# Side-chain changes in a nanobody designed against a DUF551 protein

The target is a DUF551 domain-containing protein from an Acidobacteriota bacterium.

Target sequence: MDWTSIEDGLPNDGEESVVVGMKSDGSIVQLIGYRENGNWVMEDEAAAAGGVRVLRWTPLSVTRRAG

Starting nanobody, numbered sequentially along the chain: QVQLVESGGGLVQPGGSLRLSCAASGSISDISVVGWYRQAPGKQRELVAHIFGDGFTSYADSVKGRFTISRDNAKNTVYLQMNSLKPEDTAVYYCNERKLERTSSGNYESGTSASWGQGTQVTVSS

All structures and changes in binding described here are computational predictions, not experimental observations.

## Side chains across the binding loops

L100A, in the binder's CDR3, comes out behind the starting design in the prediction. Alanine removes most of a branched hydrophobic side chain. Neither version is placed reliably on the target, so no particular lost contact can be blamed, and the starting design remains the current lead.

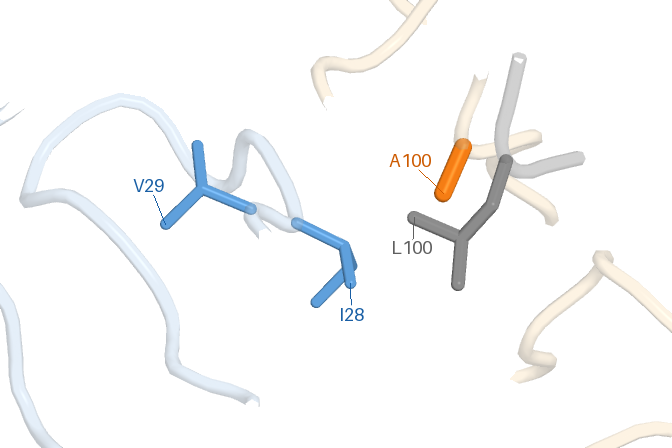
L100A with target Ile28 and Val29, showing the old side chain in gray, the new one in orange and the target residues in blue. Dashes in these pictures mark polar contacts in a single prediction; some don't hold up in repeat predictions, and the text doesn't count them.

Y108N, also in CDR3, is disfavored by the calculation. A small polar amide replaces a large aromatic ring, but the binding geometry is uncertain with either residue and does not explain the result.

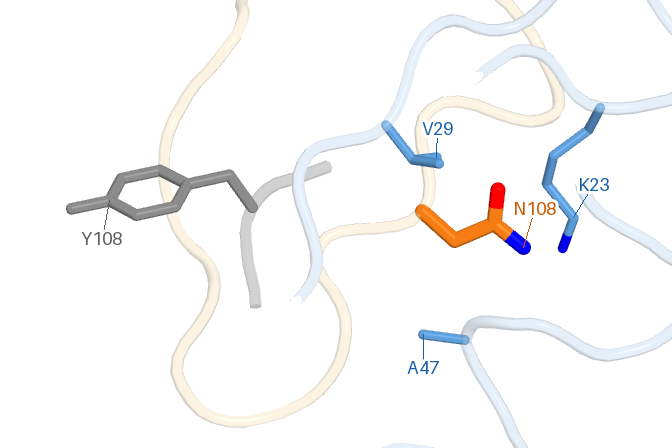
Y108N with target Lys23, Val29 and Ala47, the old binder superimposed on the new pose.

V33W/H50I/S110W is computed to be unfavorable. It puts bulky tryptophans in CDR1 and CDR3 and an aliphatic residue in place of a CDR2 histidine. The mutant has no well-defined position on the target, and the effects of the three changes cannot be separated.

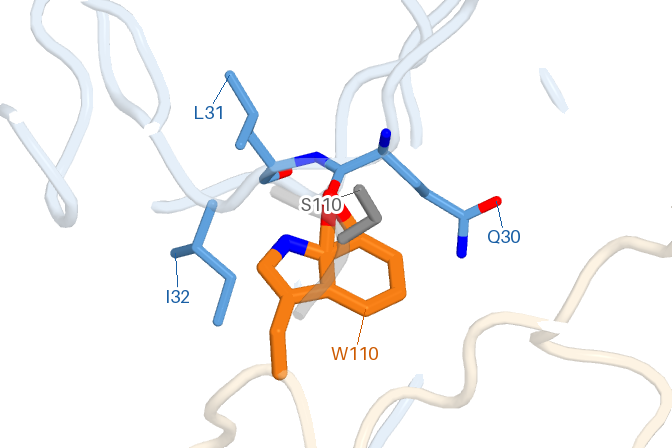
S110W with target Gln30, Leu31 and Ile32, the old binder overlaid on the new pose.

S58N comes out level with the current lead in the prediction and is not kept. This CDR2 side chain grows a little while staying polar and neutral, and the binder's orientation remains unresolved.

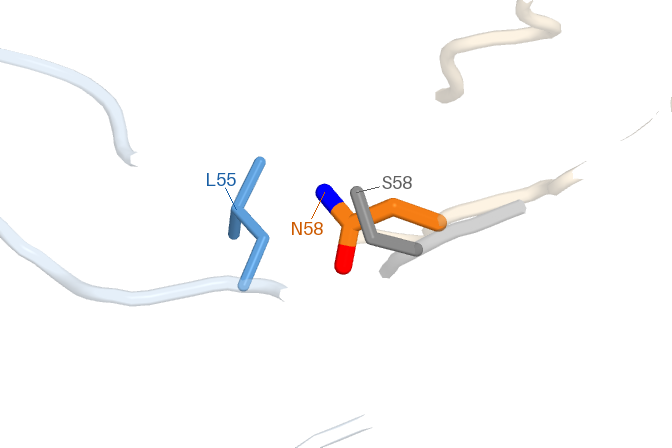
S58N with target Leu55.

The calculation disfavors S110L. Leucine replaces a small hydroxyl-bearing residue in CDR3 with a larger hydrocarbon. Either the added bulk or the lost polarity could matter, though there are no dependable contacts to distinguish the two.

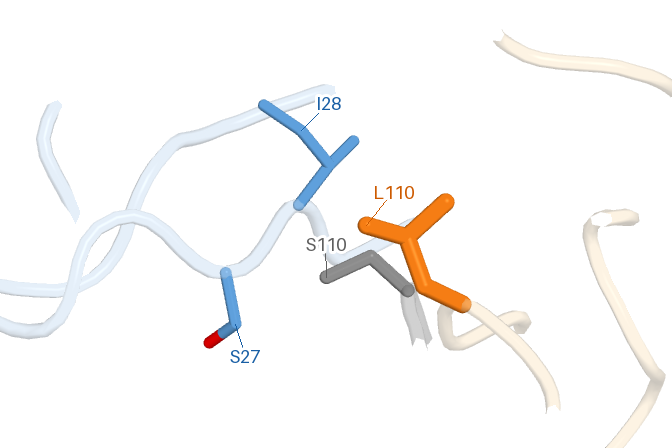
S110L with target Ser27 and Ile28.

## The CDR2 and CDR3 surfaces

F52A comes out behind in the prediction. The change strips an aromatic ring from CDR2, which may cost useful hydrophobic surface. That inference rests on chemistry alone, since the complex is poorly defined before and after.

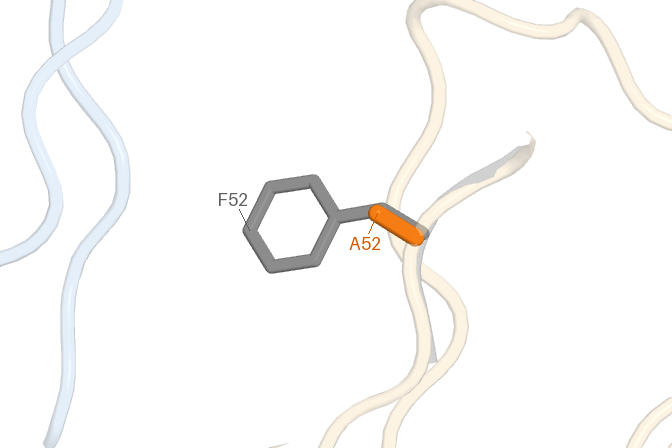
F52A, the old binder superimposed on the new pose, with no target residue near enough to show.

S58I/Y59W/S110W is disfavored by the calculation. All three side chains become larger and more hydrophobic, two in CDR2 and one in CDR3. The added nonpolar surface does not settle the binder on a site, and no single change can be held responsible.

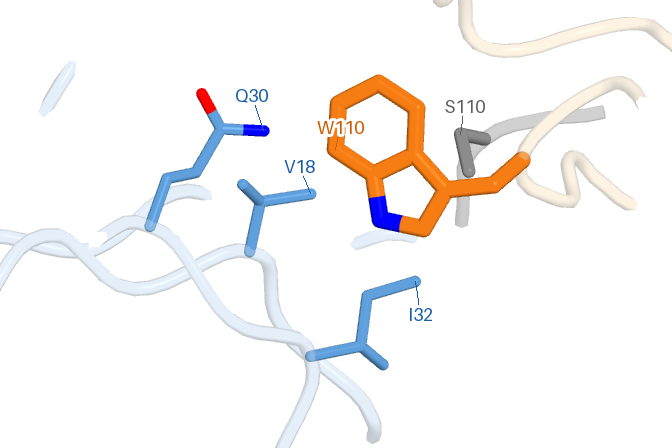
S110W with target Val18, Gln30 and Ile32, the old binder overlaid on the new pose.

Y59H is computed to be roughly neutral and is set aside. The smaller, more polar ring appears tolerated in CDR2, although the model cannot say whether either residue reaches the target.

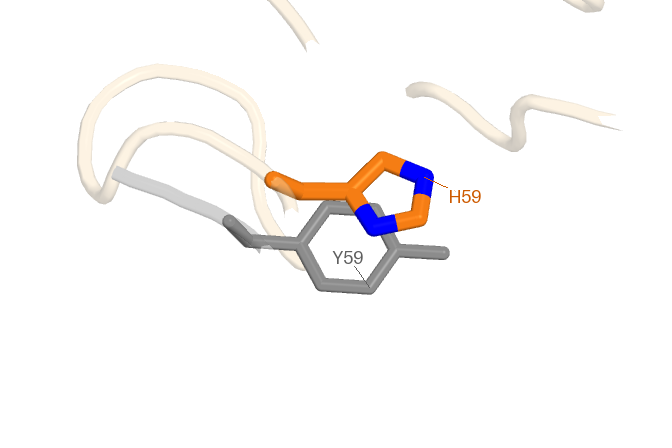
Y59H, with no target residue close enough to draw.

S110M is computed to be unfavorable, again without a trustworthy arrangement of the two proteins. Methionine is unbranched and more flexible than leucine, so the shared outcome suggests that the difficulty at binder position 110 goes beyond leucine's particular shape.

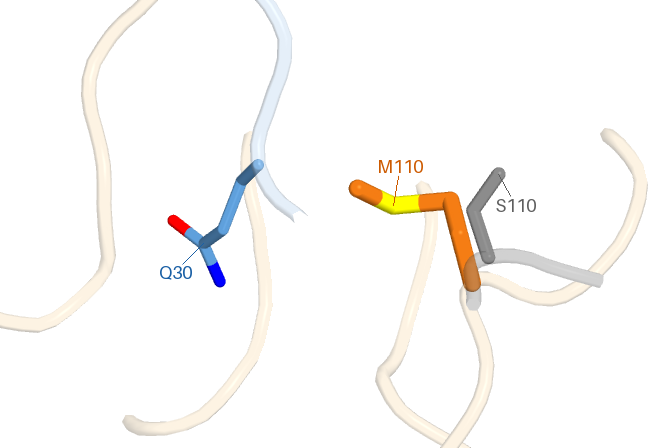
S110M with target Gln30, the old binder superimposed on the new pose.

G111S leaves the prediction essentially unchanged. Serine adds a small polar group and restricts the CDR3 backbone more than glycine does, but the binding mode stays uncertain. The starting design is still the current lead.

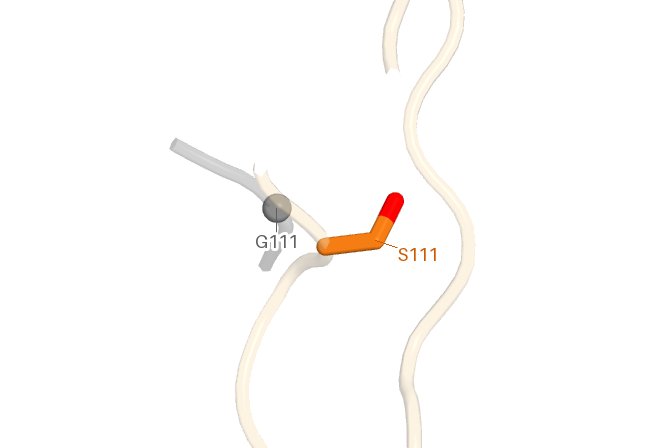
G111S, with no target residue near enough to show.

H50I/S58D/G106N comes out ahead in the prediction and becomes the current lead, carrying all three changes forward. The binder now adopts a well-defined position. In CDR2, Asp58 forms a salt bridge with target Arg53 and rests against target Leu55, although it also lies near the like charge of target Glu7. Binder Ile50 only grazes target Met22 and Leu55, while Asn106 in CDR3 lies against target Ile32.

Charge pairing is a plausible contributor, because the similarly sized but neutral asparagine at position 58 makes no appreciable difference. None of the three changes is tested alone, however, and H50I also occurs in a disfavored mutant, so the credit belongs to the set.

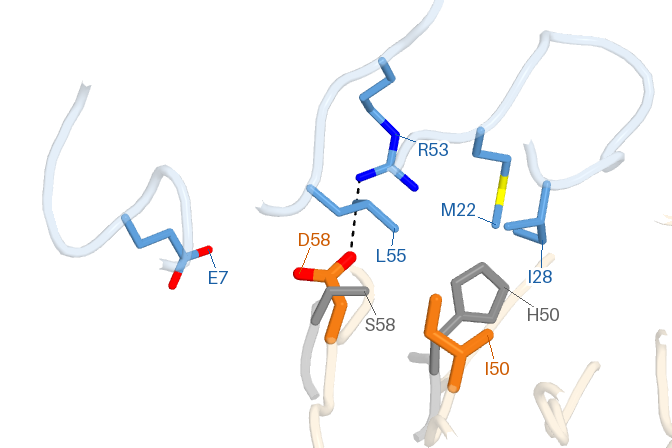
H50I/S58D with target Glu7, Met22, Ile28, Arg53 and Leu55.

## The hydrophobic patch at target Ile28

L100Y comes out behind the current lead in the prediction and is dropped. Tyrosine lies against target Ile28 just as leucine does, so the larger ring and its hydroxyl find no new partner. Elsewhere, binder Phe56 loses its contact with target Ser5. The rigid ring may alter how the binder sits, but the contacts at position 100 itself do not account for the outcome.

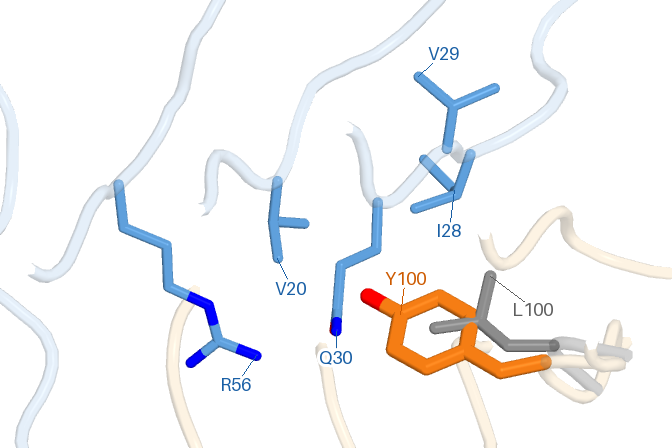
L100Y with target Val20, Ile28, Val29, Gln30 and Arg56.

L100M/G111D is favored by the calculation, and both changes enter the current lead. Where binder Leu100 meets only target Ile28, Met100 reaches both Ile28 and Val29. Binder Glu109 also gains a hydrogen bond to target Ser27. Position 111 has no persistent contact with the target as either glycine or aspartate.

A long, flexible hydrophobic chain may follow this target strand better than short alanine, branched leucine or rigid tyrosine. Asp111 could nevertheless act through loop shape or overall charge, so the gain cannot be assigned to methionine alone.

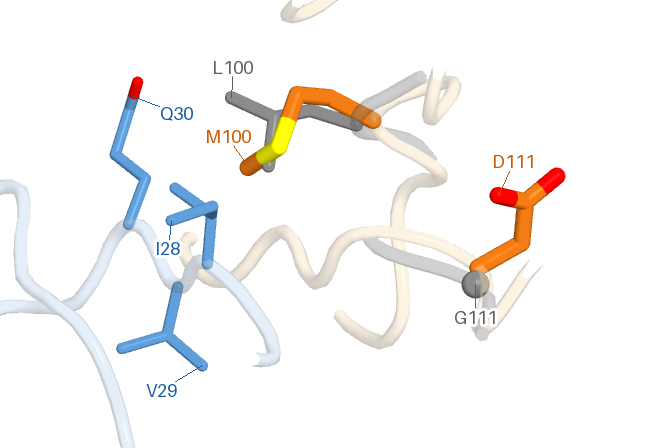
L100M/G111D with target Ile28, Val29 and Gln30.

V33I is computed to be favorable and is added to the current lead. In CDR1, Val33 only brushes target Ile28, whereas Ile33 sits snugly against it. Isoleucine keeps valine's branching and adds one carbon, which probably closes a small gap between nonpolar surfaces.

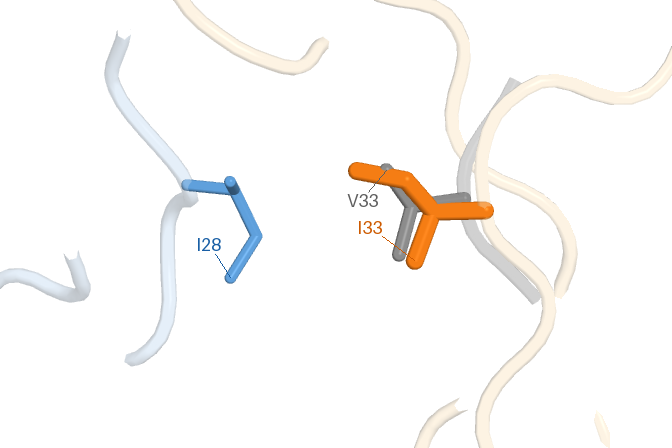
V33I with target Ile28.

## CDR3 along target Gly26 to Gln30

E109Q is neither favored nor disfavored by the calculation, and the current lead keeps glutamate. Both binder residues hydrogen-bond to target Ser27 and lie against target Val29, although glutamine loses the additional packing with Ser27. An amide can hydrogen-bond much as a carboxylate does, which suggests that the negative charge is dispensable in this background.

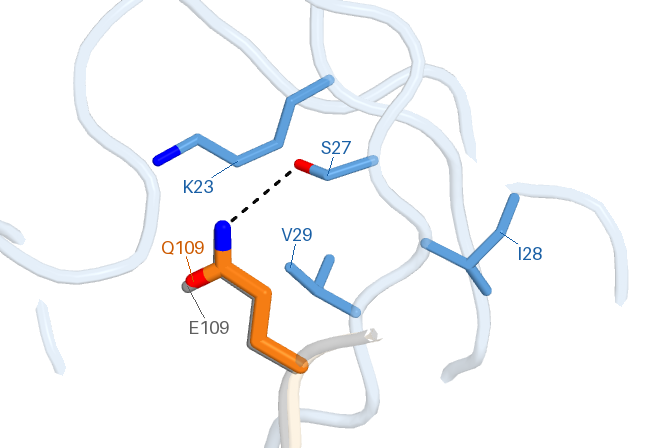
E109Q with target Lys23, Ser27, Ile28 and Val29.

T112S makes little difference to the prediction and is not adopted. Neither residue engages the target consistently, so the methyl group removed from this CDR3 position probably has little role at the interface.

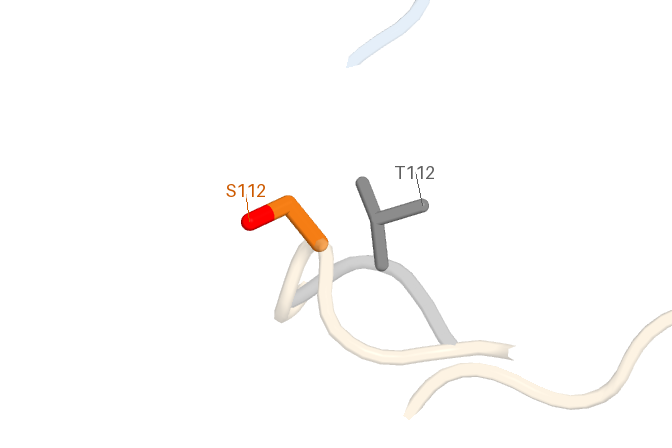
T112S, with no target residue close enough to draw.

Y108L comes out about even in the prediction, and Tyr108 stays in the binder. Both residues rest against target Gln30 and share a main-chain hydrogen bond with it. Such a bond needs no aromatic ring, and leucine appears to supply enough surface for the packing. Asparagine, disfavored here in the starting design, may be too polar or less suited to an extended backbone, though the two backgrounds differ.

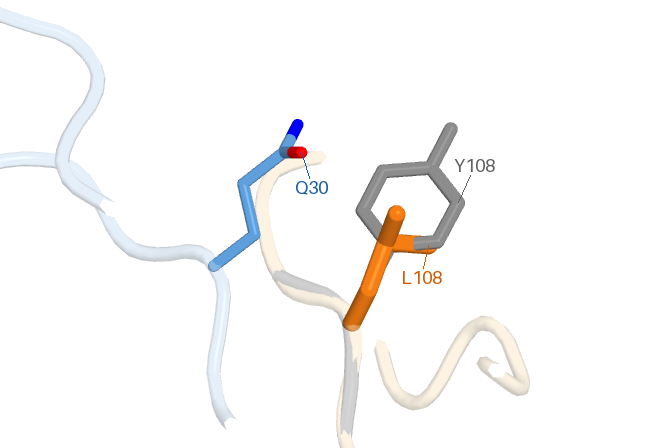
Y108L with target Gln30.

The calculation favors R98V, which joins the current lead. Binder Arg98 donates a hydrogen bond to the backbone of target Gly26, while Val98 gives this up and makes only glancing contact with target Ile28. The surrounding contacts shift as well. Binder Ile50 now presses against target Ile28, binder Ile33 and Phe52 both lose their packing with that residue, and Phe52 also parts from target Arg56.

These contacts alone do not explain the gain. One possibility is that replacing a long, charged side chain beside a hydrophobic patch lowers the cost of shedding water and lets the loops settle differently.

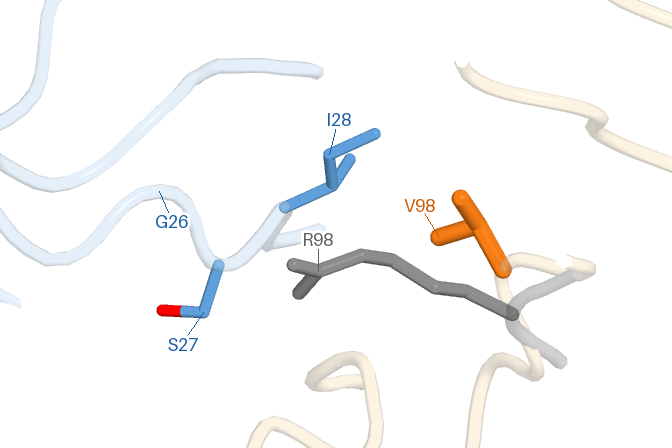
R98V with target Gly26, Ser27 and Ile28.

## The assembled interface

The best design overall carries V33I/H50I/S58D/R98V/L100M/G106N/G111D. It comes out far ahead of the starting design in the prediction, and its interface is modelled with confidence.

Final sequence: QVQLVESGGGLVQPGGSLRLSCAASGSISDISIVGWYRQAPGKQRELVAIIFGDGFTDYADSVKGRFTISRDNAKNTVYLQMNSLKPEDTAVYYCNEVKMERTSSNNYESDTSASWGQGTQVTVSS

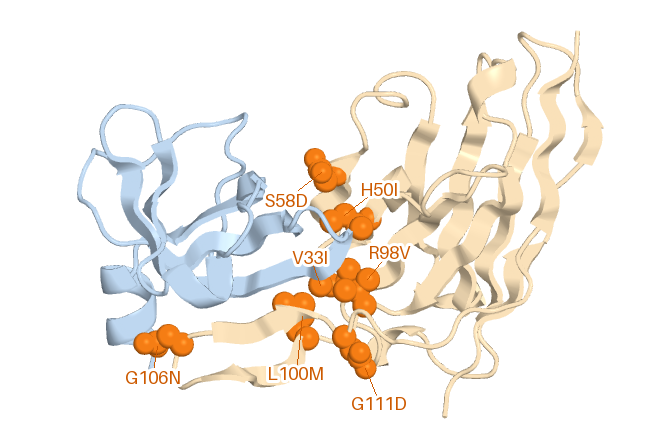
The whole final complex, with the target in pale blue, the binder in pale orange and the side chains that differ from the start as orange spheres.

The predictions favor a binder whose CDR3 runs along the target strand from Ser27 to Ile32. Binder Tyr108 and Ser110 pair through their main chains with target Gln30 and Ile28, respectively. Position 108 accepts tyrosine or leucine. Position 110 is best left as serine, whose side chain also hydrogen-bonds to the backbone of target Ile28. That role may explain why hydrophobic replacements fare poorly, although they are tested only in the starting design.

Polar side chains flank this pairing. Binder Asn106 meets target Ile32, and binder Asn107 lies against target Leu31 while hydrogen-bonding to Asp44. Binder Glu109 hydrogen-bonds to target Ser27 and forms a salt bridge with target Lys23 in the final model, though glutamine does about as well in an earlier lead.

Around target Ile28, the calculation favors nonpolar, nonaromatic side chains at the changed positions. Binder Met100 spans target Ile28 and Val29, binder Ile50 also contacts Ile28, and valine is preferred to arginine at binder position 98. Isoleucine is favored at position 33 when introduced, but its packing does not persist after R98V. Binder Phe52 and framework Leu47 extend the hydrophobic surface to target Val20 and Met22, respectively.

Opposite the target's arginines, the favored design presents acidic CDR2 residues. Binder Asp54 pairs with target Arg56 and binder Asp58 with target Arg53, while binder Phe56 lies across target Leu55 and Arg56.

The predictions argue against large hydrophobic residues at binder position 110, alanine or tyrosine at 100, asparagine at 108 and alanine at 52. They suggest little to gain from Y59H, G111S or T112S.